Mutations at the interface between a nanobody and glucose-1-phosphate adenylyltransferase

The target is glucose-1-phosphate adenylyltransferase from Pasteurellaceae, possibly a single domain of it, with the sequence: MIEHTVILPQVTIGKNCVIKRAVIDRHCVIPDGLEIGVNAEEDAKRFRVSKMAIVLVTQSMLDKLAGKKLIRILNIQFSKR

The starting binder is a 125-residue nanobody (VHH): QVQLVESGGGVVQPGRSLRLSCAASGSTDGILTIGWYRQAPGKQRELVASIVIVFNEINYADSVKGRFTISRDNSKNTMYLQMNSLKPEDTAVYYCYAEDVYMDYYHGVDQYDYWGQGTQVTVSS

The predicted pose of the binder on its target:
């Protein structure tokens, strides 16, 4: 279920995800069953939360959840449209 | 690298109206939210009204609902606050606000808050 969410290009979303009130950065791979925008305390531990409670998600944050080491990659600048 | 300039403040009697303007310039591509805050003497700065641009979502503080209207003119990069039925408790410095966001893999999320200089609104008999 996805609502009130901006999904930038080349994002892959796993099965049974719940995503609310978020901006998902380019090239993110969202693992199966991930809940974003559901639990504010958990969101604040895992992601960046804006002043108006928008959850901002990058692949580096998702890699940290999976225990992966960060890998140097090309910068992808967020651009509103 | 966003600059915000407010105008439209002043001294008015209770029950009258004012319209505040906020002109934005600079690099606005990453702006997530725009809005108005106010701060009365001896009080904390509080949100008055906001537009979450990515969702076109408008929020108001309970104390101003039904009296204040936030809007924007895309052609002028200008945001407005129409303040009707003004009360003495609306007396404050009003600040234009923008939240800018830069996202990339290496840096994650960098967030920047931009504030205007403030414009005084005084409501008194």
């Amino acid at each position: 279920m996805i609502e009130h969410t901006v999904i930038l290009p080349q994002v892959t979303i796993g099965k049974n995800c719940v995503i609310k009130r978020a901006v998902i950065d380019r090239h993110c791979v969202i693992p199966d069953g991930l809940e974003i925008g559901v639990n504010a305390e958990e969101d604040a531990k895992r992601f960046r939360v804006s002043k108006m409670a928008i959850v901002l998600v990058t692949q580096s944050m998702l890699d940290k959840l999976a225990g992966k080491k960060l890998i140097r990659i090309l910068n992808i600048q967020f651009s509103k449209r | 690298q966003v600059q915000l300039v407010e105008s439209g403040g002043g001294v008015v009697q209770p029950g009258r109206s004012l319209r505040l303007s906020c002109a934005a310039s600079g690099s606005t591509d990453g702006i997530l939210t725009i809005g108005w805050y106010r701060q009365a003497p001896g009080k904390q700065r509080e949100l008055v009204a906001s537009i979450v641009i990515v969702f076109n979502e408008i929020n108001y503080a309970d104390s101003v609902k039904g009296r204040f209207t936030i809007s924007r003119d895309n052609s002028k990069n200008t945001m407005y606050l129409q303040m009707n039925s003004l009360k003495p408790e609306d007396t404050a410095v009003y600040y234009c606000y923008a939240e800018d966001v830069y996202m990339d893999y290496y840096h994650g999320v960098d967030q920047y808050d931009y504030w205007g200089q403030g414009t005084q609104v005084t409501v008194s008999s």

Both chains are numbered sequentially, without an antibody numbering scheme. The site on the target spans strand residues such as Val23, Arg48, Ile54 and Leu56, loop residues including His4, Arg21, Asp25, Lys51 and Met52, and a helix containing Gln59 to Asp63. The nanobody meets it mainly through its three binding loops, CDR1, CDR2 and CDR3. All structures and binding outcomes described here come from computation, not from experiment. Each variant is made from, and compared with, the best design so far, and mutations always refer to the binder.

The first variant is Ser50Thr + Tyr105Leu + Asp113Trp. Originally, binder Ser50 and Asp113 graze the target's Met52 and Lys51, respectively, while Tyr105 in CDR3 rests against the target's Gln59 and Ser60 and hydrogen-bonds to Ser60 (through backbone) and Asp63. The variant is predicted to impair binding. Trp113 settles against Lys51, but Leu105 keeps only Gln59, and several contacts elsewhere disappear. The lost hydrogen bonds are a plausible cause, although no mutation is isolated.

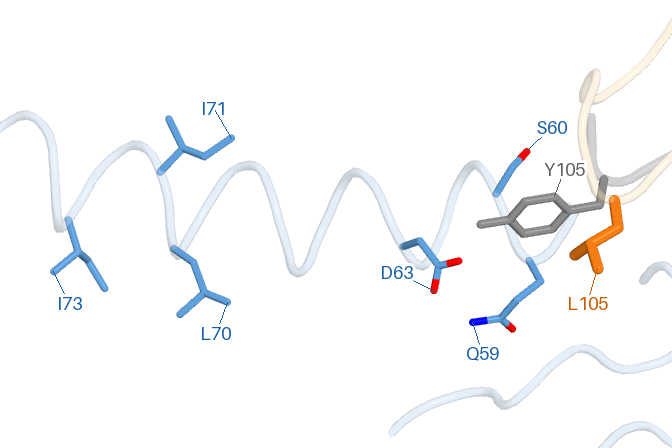
Tyr105Leu near target Gln59, Ser60 and Asp63, with the old side chain gray, the new one orange and target residues blue. In every panel, a dashed line is a polar contact in that particular model; the text counts only contacts that most of the models share.

Glu57Tyr + Met103Val + Val109Trp alters CDR2 and CDR3. Glu57 forms a salt bridge with the target's Arg21, and Met103 lies across its Val23, Asp25 and Leu56. Val109 sits against target Arg48, Leu56 and Met61, with a backbone hydrogen bond to Arg48. Together the mutations are predicted to impair binding severely. The complex can no longer be modelled reliably, so the damage cannot be apportioned.

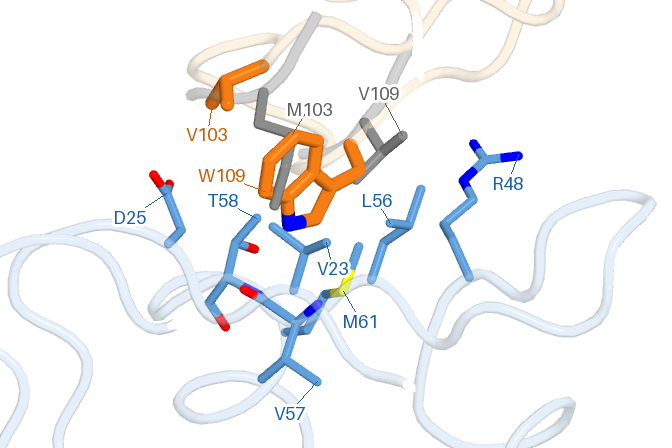
Val109Trp and Met103Val near target Val23, Asp25, Arg48, Leu56 and Met61.

Gly30Leu + Tyr105Met + Val109Glu replaces a CDR1 glycine that has no stable contact, the tyrosine on the target's helix and the valine beside target Leu56 and Met61. This combination is predicted to impair binding. The nanobody shifts, none of the new residues holds a contact, and Gln111 loses its hydrogen bond to the target's Arg48. A carboxylate probably suits the valine's largely nonpolar surroundings poorly, though losing the tyrosine may matter as much.

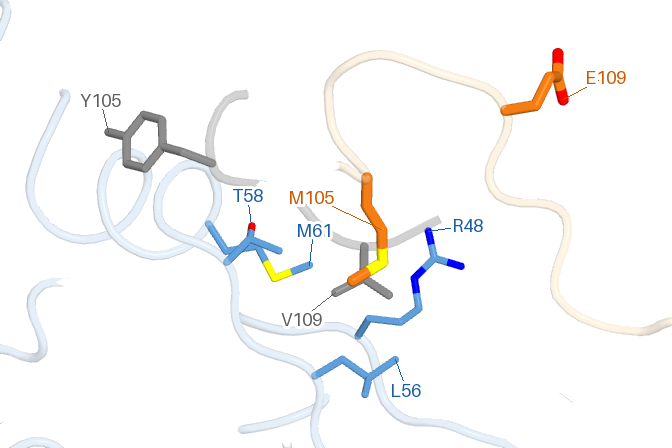
Tyr105Met and Val109Glu near target Arg48, Leu56 and Met61, with the old binder overlaid on the new pose.

In Ile31Met + Met103Ile + Gly108Ile, the original Ile31 has no lasting contact, Met103 covers target Val23, Asp25 and Leu56, and Gly108 skims target Thr58 and Ser60. The mutations are predicted to impair binding. The nanobody repositions, with Ile108 now against target Val23, Asp25 and Thr58, and Ile103 only brushing target Leu8. Binder Val52 loses its contacts and Val109 its backbone hydrogen bond, which suggests that the new arrangement costs more than it gains.

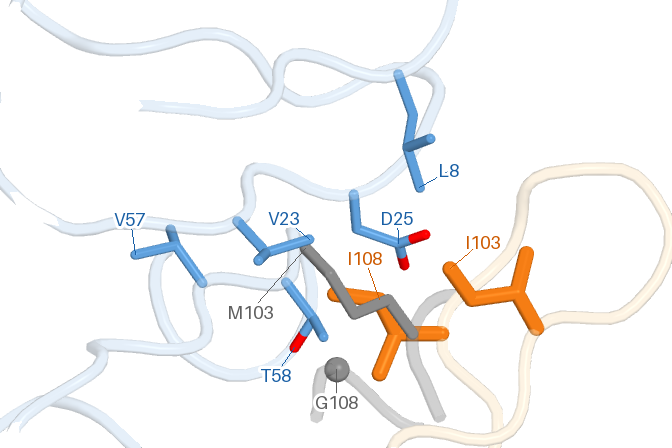
Met103Ile and Gly108Ile near target Leu8, Val23, Asp25 and Thr58, with the old binder overlaid on the new pose.

Tyr102Asp replaces a CDR3 residue with no persistent target contact. Predicted binding is essentially unchanged. The aspartate also stays free of the target, which probably explains why such a different side chain is tolerated.

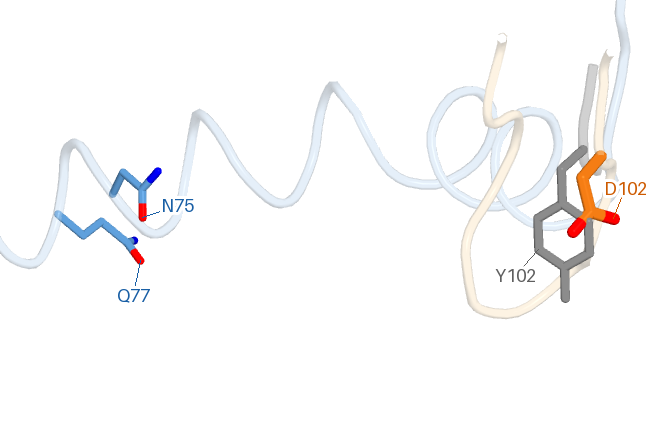
Tyr102Asp with target Asn75 and Gln77.

Asn56Asp adds a negative charge in CDR2, where the asparagine does not engage the target. It is predicted to leave binding about the same. Asp56 finds no partner either, although both of its neighbours in the loop do.

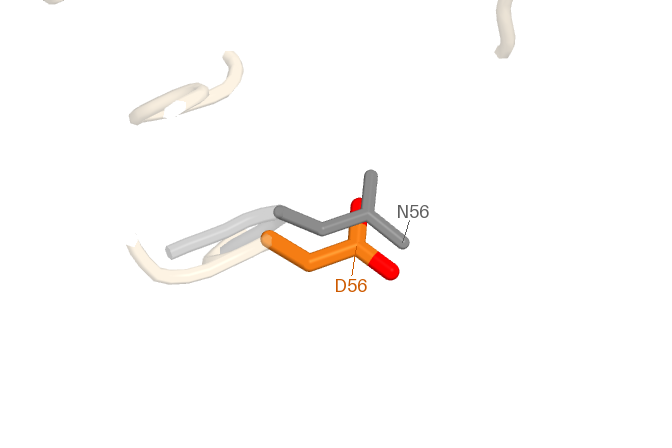
Asn56Asp, with no target residue near enough to be drawn.

Gly108Arg places a long, charged side chain where glycine lightly touches the target's Thr58 and Ser60. The substitution is predicted to impair binding. Arg108 makes no stable contact. Binder His107 gains backbone hydrogen bonds to Thr58 and Ser60, but Val109 no longer nestles against target Arg48 and Leu56. As with the earlier isoleucine here, the neighbouring valine is disturbed, so glycine may permit the loop shape that seats it.

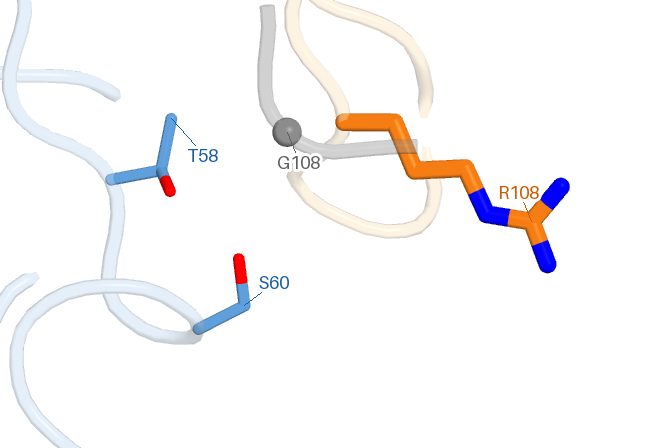
Gly108Arg beside target Thr58 and Ser60.

Met103Ile is now made alone, changing the residue that spans target Val23, Asp25 and Leu56. It is predicted to impair binding, and the nanobody's placement becomes uncertain. Both side chains are hydrophobic, so shape is the likely issue: flexible, unbranched methionine may reach a surface that a shorter, β-branched residue cannot.

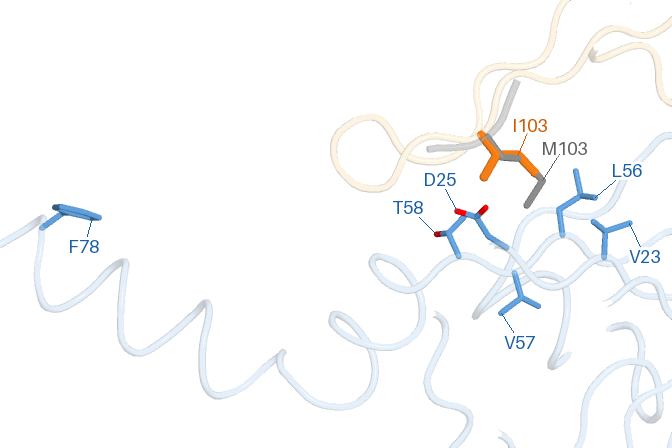
Met103Ile near target Val23, Asp25, Leu56 and Thr58.

Glu57Tyr, also on its own, replaces the CDR2 salt-bridge partner of the target's Arg21. The change is predicted to impair binding, and no dependable model of the complex emerges. Tyrosine is bulkier and uncharged, so the loss of the ion pair is a reasonable explanation.

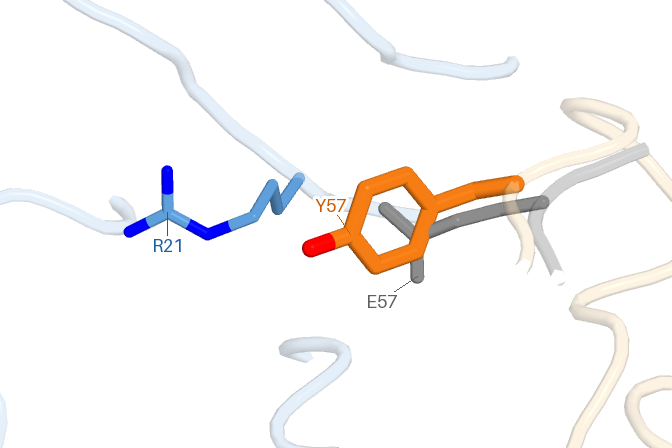
Glu57Tyr beside target Arg21.

Tyr102His + Asp104Glu + Tyr106Phe makes changes along CDR3. Tyr102 has no steady partner, Asp104 brushes target Asp25 and Thr58, and Tyr106 brushes target Asn75. The set is predicted to impair binding. In a shifted complex, Phe106 lies on target Asp25, Leu56 and Thr58, while Met103 gives up Asp25 and Leu56. Peripheral residues may therefore influence how the loop sits.

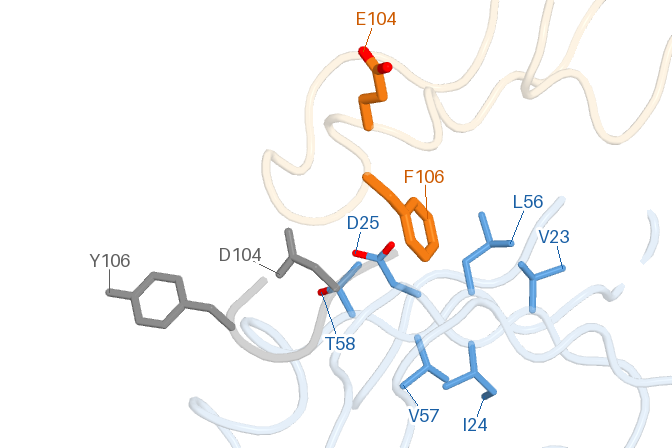
Tyr106Phe and Asp104Glu near target Asp25, Leu56 and Thr58, with the old binder overlaid on the new pose.

Tyr106Phe alone removes the hydroxyl from the ring that grazes the target's Asn75. No appreciable change in binding is predicted. Phe106 has no stable contact here, so the preceding rearrangement appears to require at least one of the other two mutations.

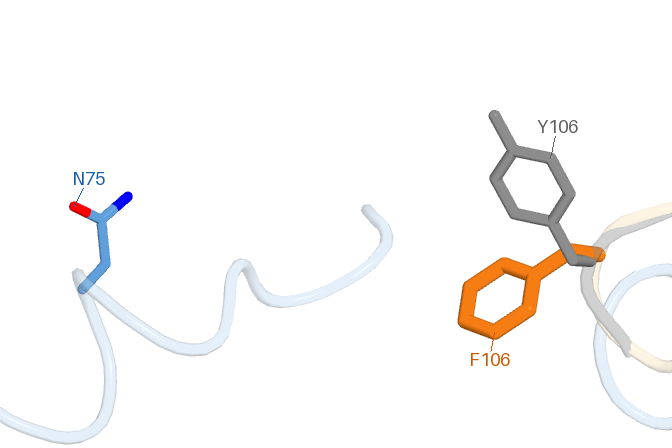
Tyr106Phe near target Asn75.

Gln111Arg replaces the CDR3 glutamine that hydrogen-bonds to the target's Arg48. It is predicted to improve binding and is carried forward into the best design so far. Arg111 lies against Arg48, bringing like charges close together. Arginines can stack through their flat guanidinium groups, which may offset the repulsion, but the contacts do not clearly explain the gain.

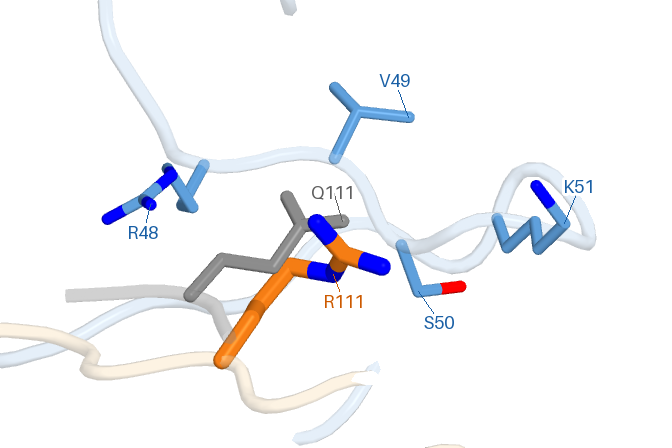
Gln111Arg with target Arg48, Val49, Ser50 and Lys51.

Leu32Gly + Phe55Leu + Tyr97Asn shortens a side chain in each loop. In the current design, Leu32 touches target Ile54, Phe55 covers target His4, Thr5, Val6, Arg21 and Ile54, and Tyr97 leans on target Lys51. The variant is predicted to impair binding greatly, and its orientation on the target is unresolved. Removing so much nonpolar surface probably loosens the fit, but the individual contributions are unknown.

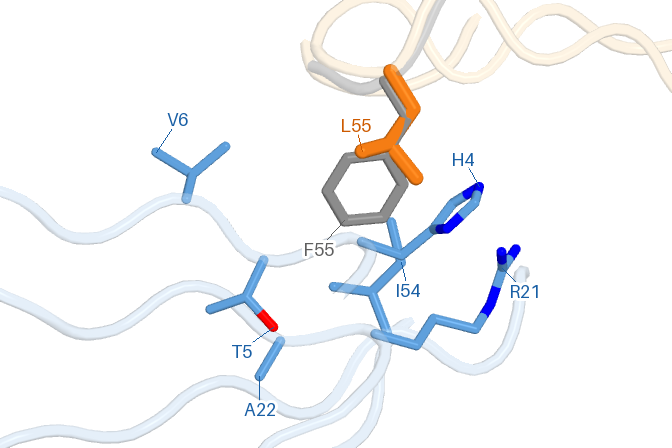
Phe55Leu near target His4, Thr5, Val6, Arg21 and Ile54, with the variant overlaid on the earlier pose.

Glu57Asp shortens the acid that pairs with the target's Arg21. Predicted binding stays much as it was, and the mutation is not retained at this point. Asp57 keeps the salt bridge and adds a hydrogen bond to target His4. Set beside the tyrosine result, this suggests that the charge matters more than the acid's length.

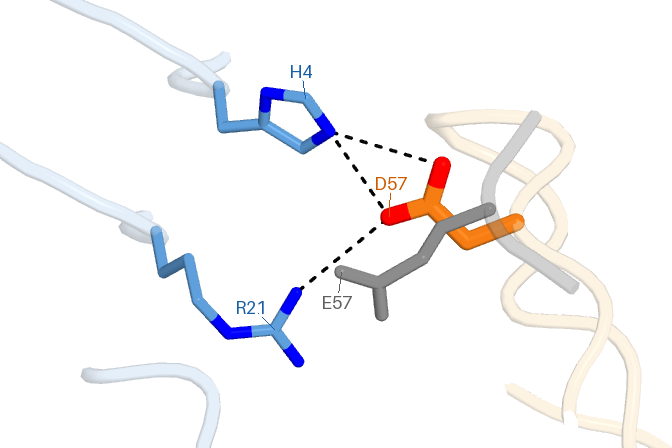
Glu57Asp with target His4 and Arg21.

Leu32Phe + Ser50Thr + Glu57Asp changes the residues that contact the target's Ile54, Met52 and Arg21, respectively. The combination is predicted to improve binding substantially, and all three mutations join Gln111Arg in the best design so far. Phe32 spreads over target Val23, Ser50, Ile54 and Leu56. Thr50 stays against target Met52, which binder Asn59 now reaches and Thr33 leaves, and Asp57 again bonds to target His4 and Arg21. Since Glu57Asp alone makes little difference, the ring's wider coverage of a mostly hydrophobic patch is an attractive explanation, but it cannot be separated from Ser50Thr or from a joint effect.

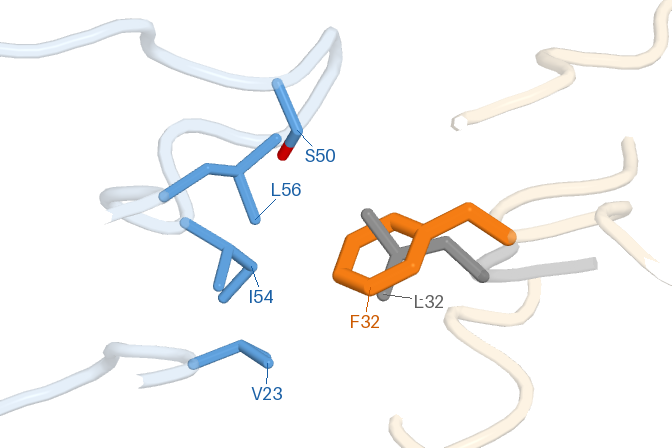
Leu32Phe with target Val23, Ser50, Ile54 and Leu56.

Glu99Tyr replaces a CDR3 glutamate that lies against the target's Ser50 and Lys51 and hydrogen-bonds to the Lys51 backbone. This single change is predicted to impair binding sharply, leaving no trustworthy arrangement of the two chains. The ring may be too large for the space, or unable to reproduce the carboxylate's hydrogen bond.

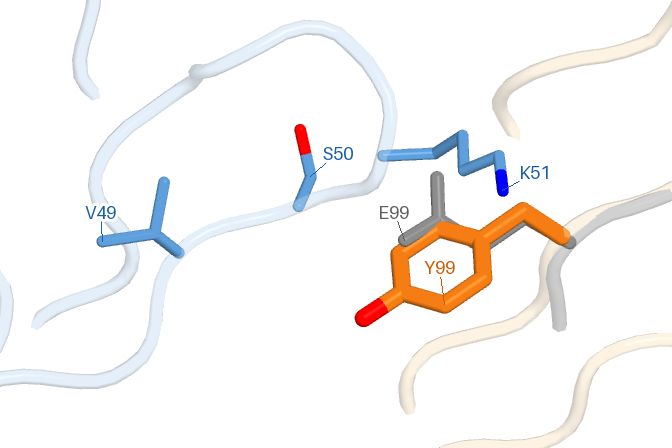
Glu99Tyr near target Val49, Ser50 and Lys51, with the variant overlaid on the earlier pose.

Val109Phe enlarges the residue seated among the target's Arg48, Leu56 and Met61. The mutation is predicted to impair binding markedly. Phe109 keeps these partners and the backbone hydrogen bond to Arg48, while binder Met103 loses target Val23 and framework Tyr37 loses target Lys51. The contacts hardly account for so large an effect, although crowding would also fit the earlier result involving tryptophan here.

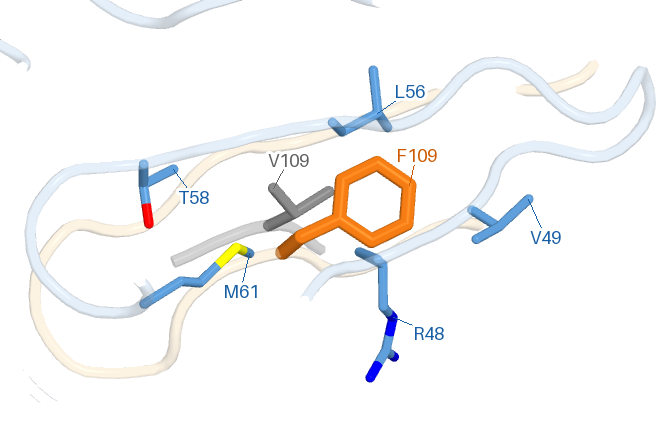
Val109Phe with target Arg48, Leu56 and Met61.

Met103Val + Tyr105Phe + Arg111Phe alters the methionine over target Val23, Asp25, Leu56 and Thr58, the tyrosine bonded to target Ser60 and Asp63, and the arginine against target Arg48. The variant is predicted to impair binding severely, and the model cannot place it with confidence. Valine resembles the isoleucine that is unfavorable alone at position 103, and Phe105 lacks a hydroxyl for hydrogen bonding, but any of the three mutations could contribute.

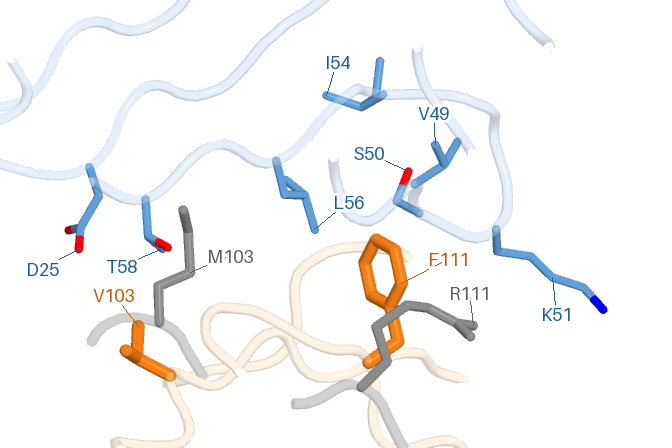
Arg111Phe and Met103Val near target Asp25, Ser50, Lys51 and Leu56, with the variant overlaid on the earlier pose.

The best design overall carries Leu32Phe + Ser50Thr + Glu57Asp + Gln111Arg. It is predicted to bind far better than the starting nanobody, and its interface is modelled with moderate confidence. Its sequence is: QVQLVESGGGVVQPGRSLRLSCAASGSTDGIFTIGWYRQAPGKQRELVATIVIVFNDINYADSVKGRFTISRDNSKNTMYLQMNSLKPEDTAVYYCYAEDVYMDYYHGVDRYDYWGQGTQVTVSS

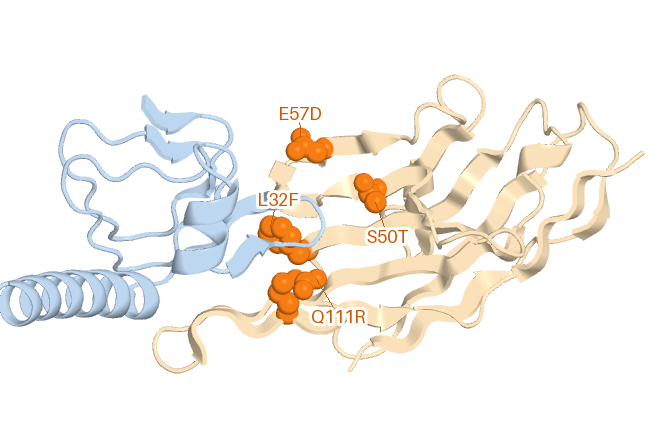
The final complex, with the target pale blue, the binder pale orange and the side chains that differ from the start as orange spheres.

The predictions favor broad, well-fitted coverage of the target's Val23, Ile54 and Leu56. The binder supplies this with an aromatic ring at position 32, introduced together with Thr50 against target Met52, and with Phe55, Val101, a long, flexible Met103 and a compact Val109. Around this patch, they favor an acid of either length at binder position 57 for target Arg21, glutamate at 99 for the backbone of target Lys51, and arginine over glutamine at 111 beside target Arg48. Binder Tyr105, hydrogen-bonded to the target's helix, seems worth keeping, although it is never changed alone. Binder positions 56, 102 and 106 tolerate the single substitutions tried.

The predictions argue against tyrosine at binder positions 57 and 99, β-branching at 103, a large side chain in place of Gly108, and an aromatic ring or probably an acid at 109. Added bulk appears to suit this target only where there is room for it and the existing CDR3 contacts stay in place.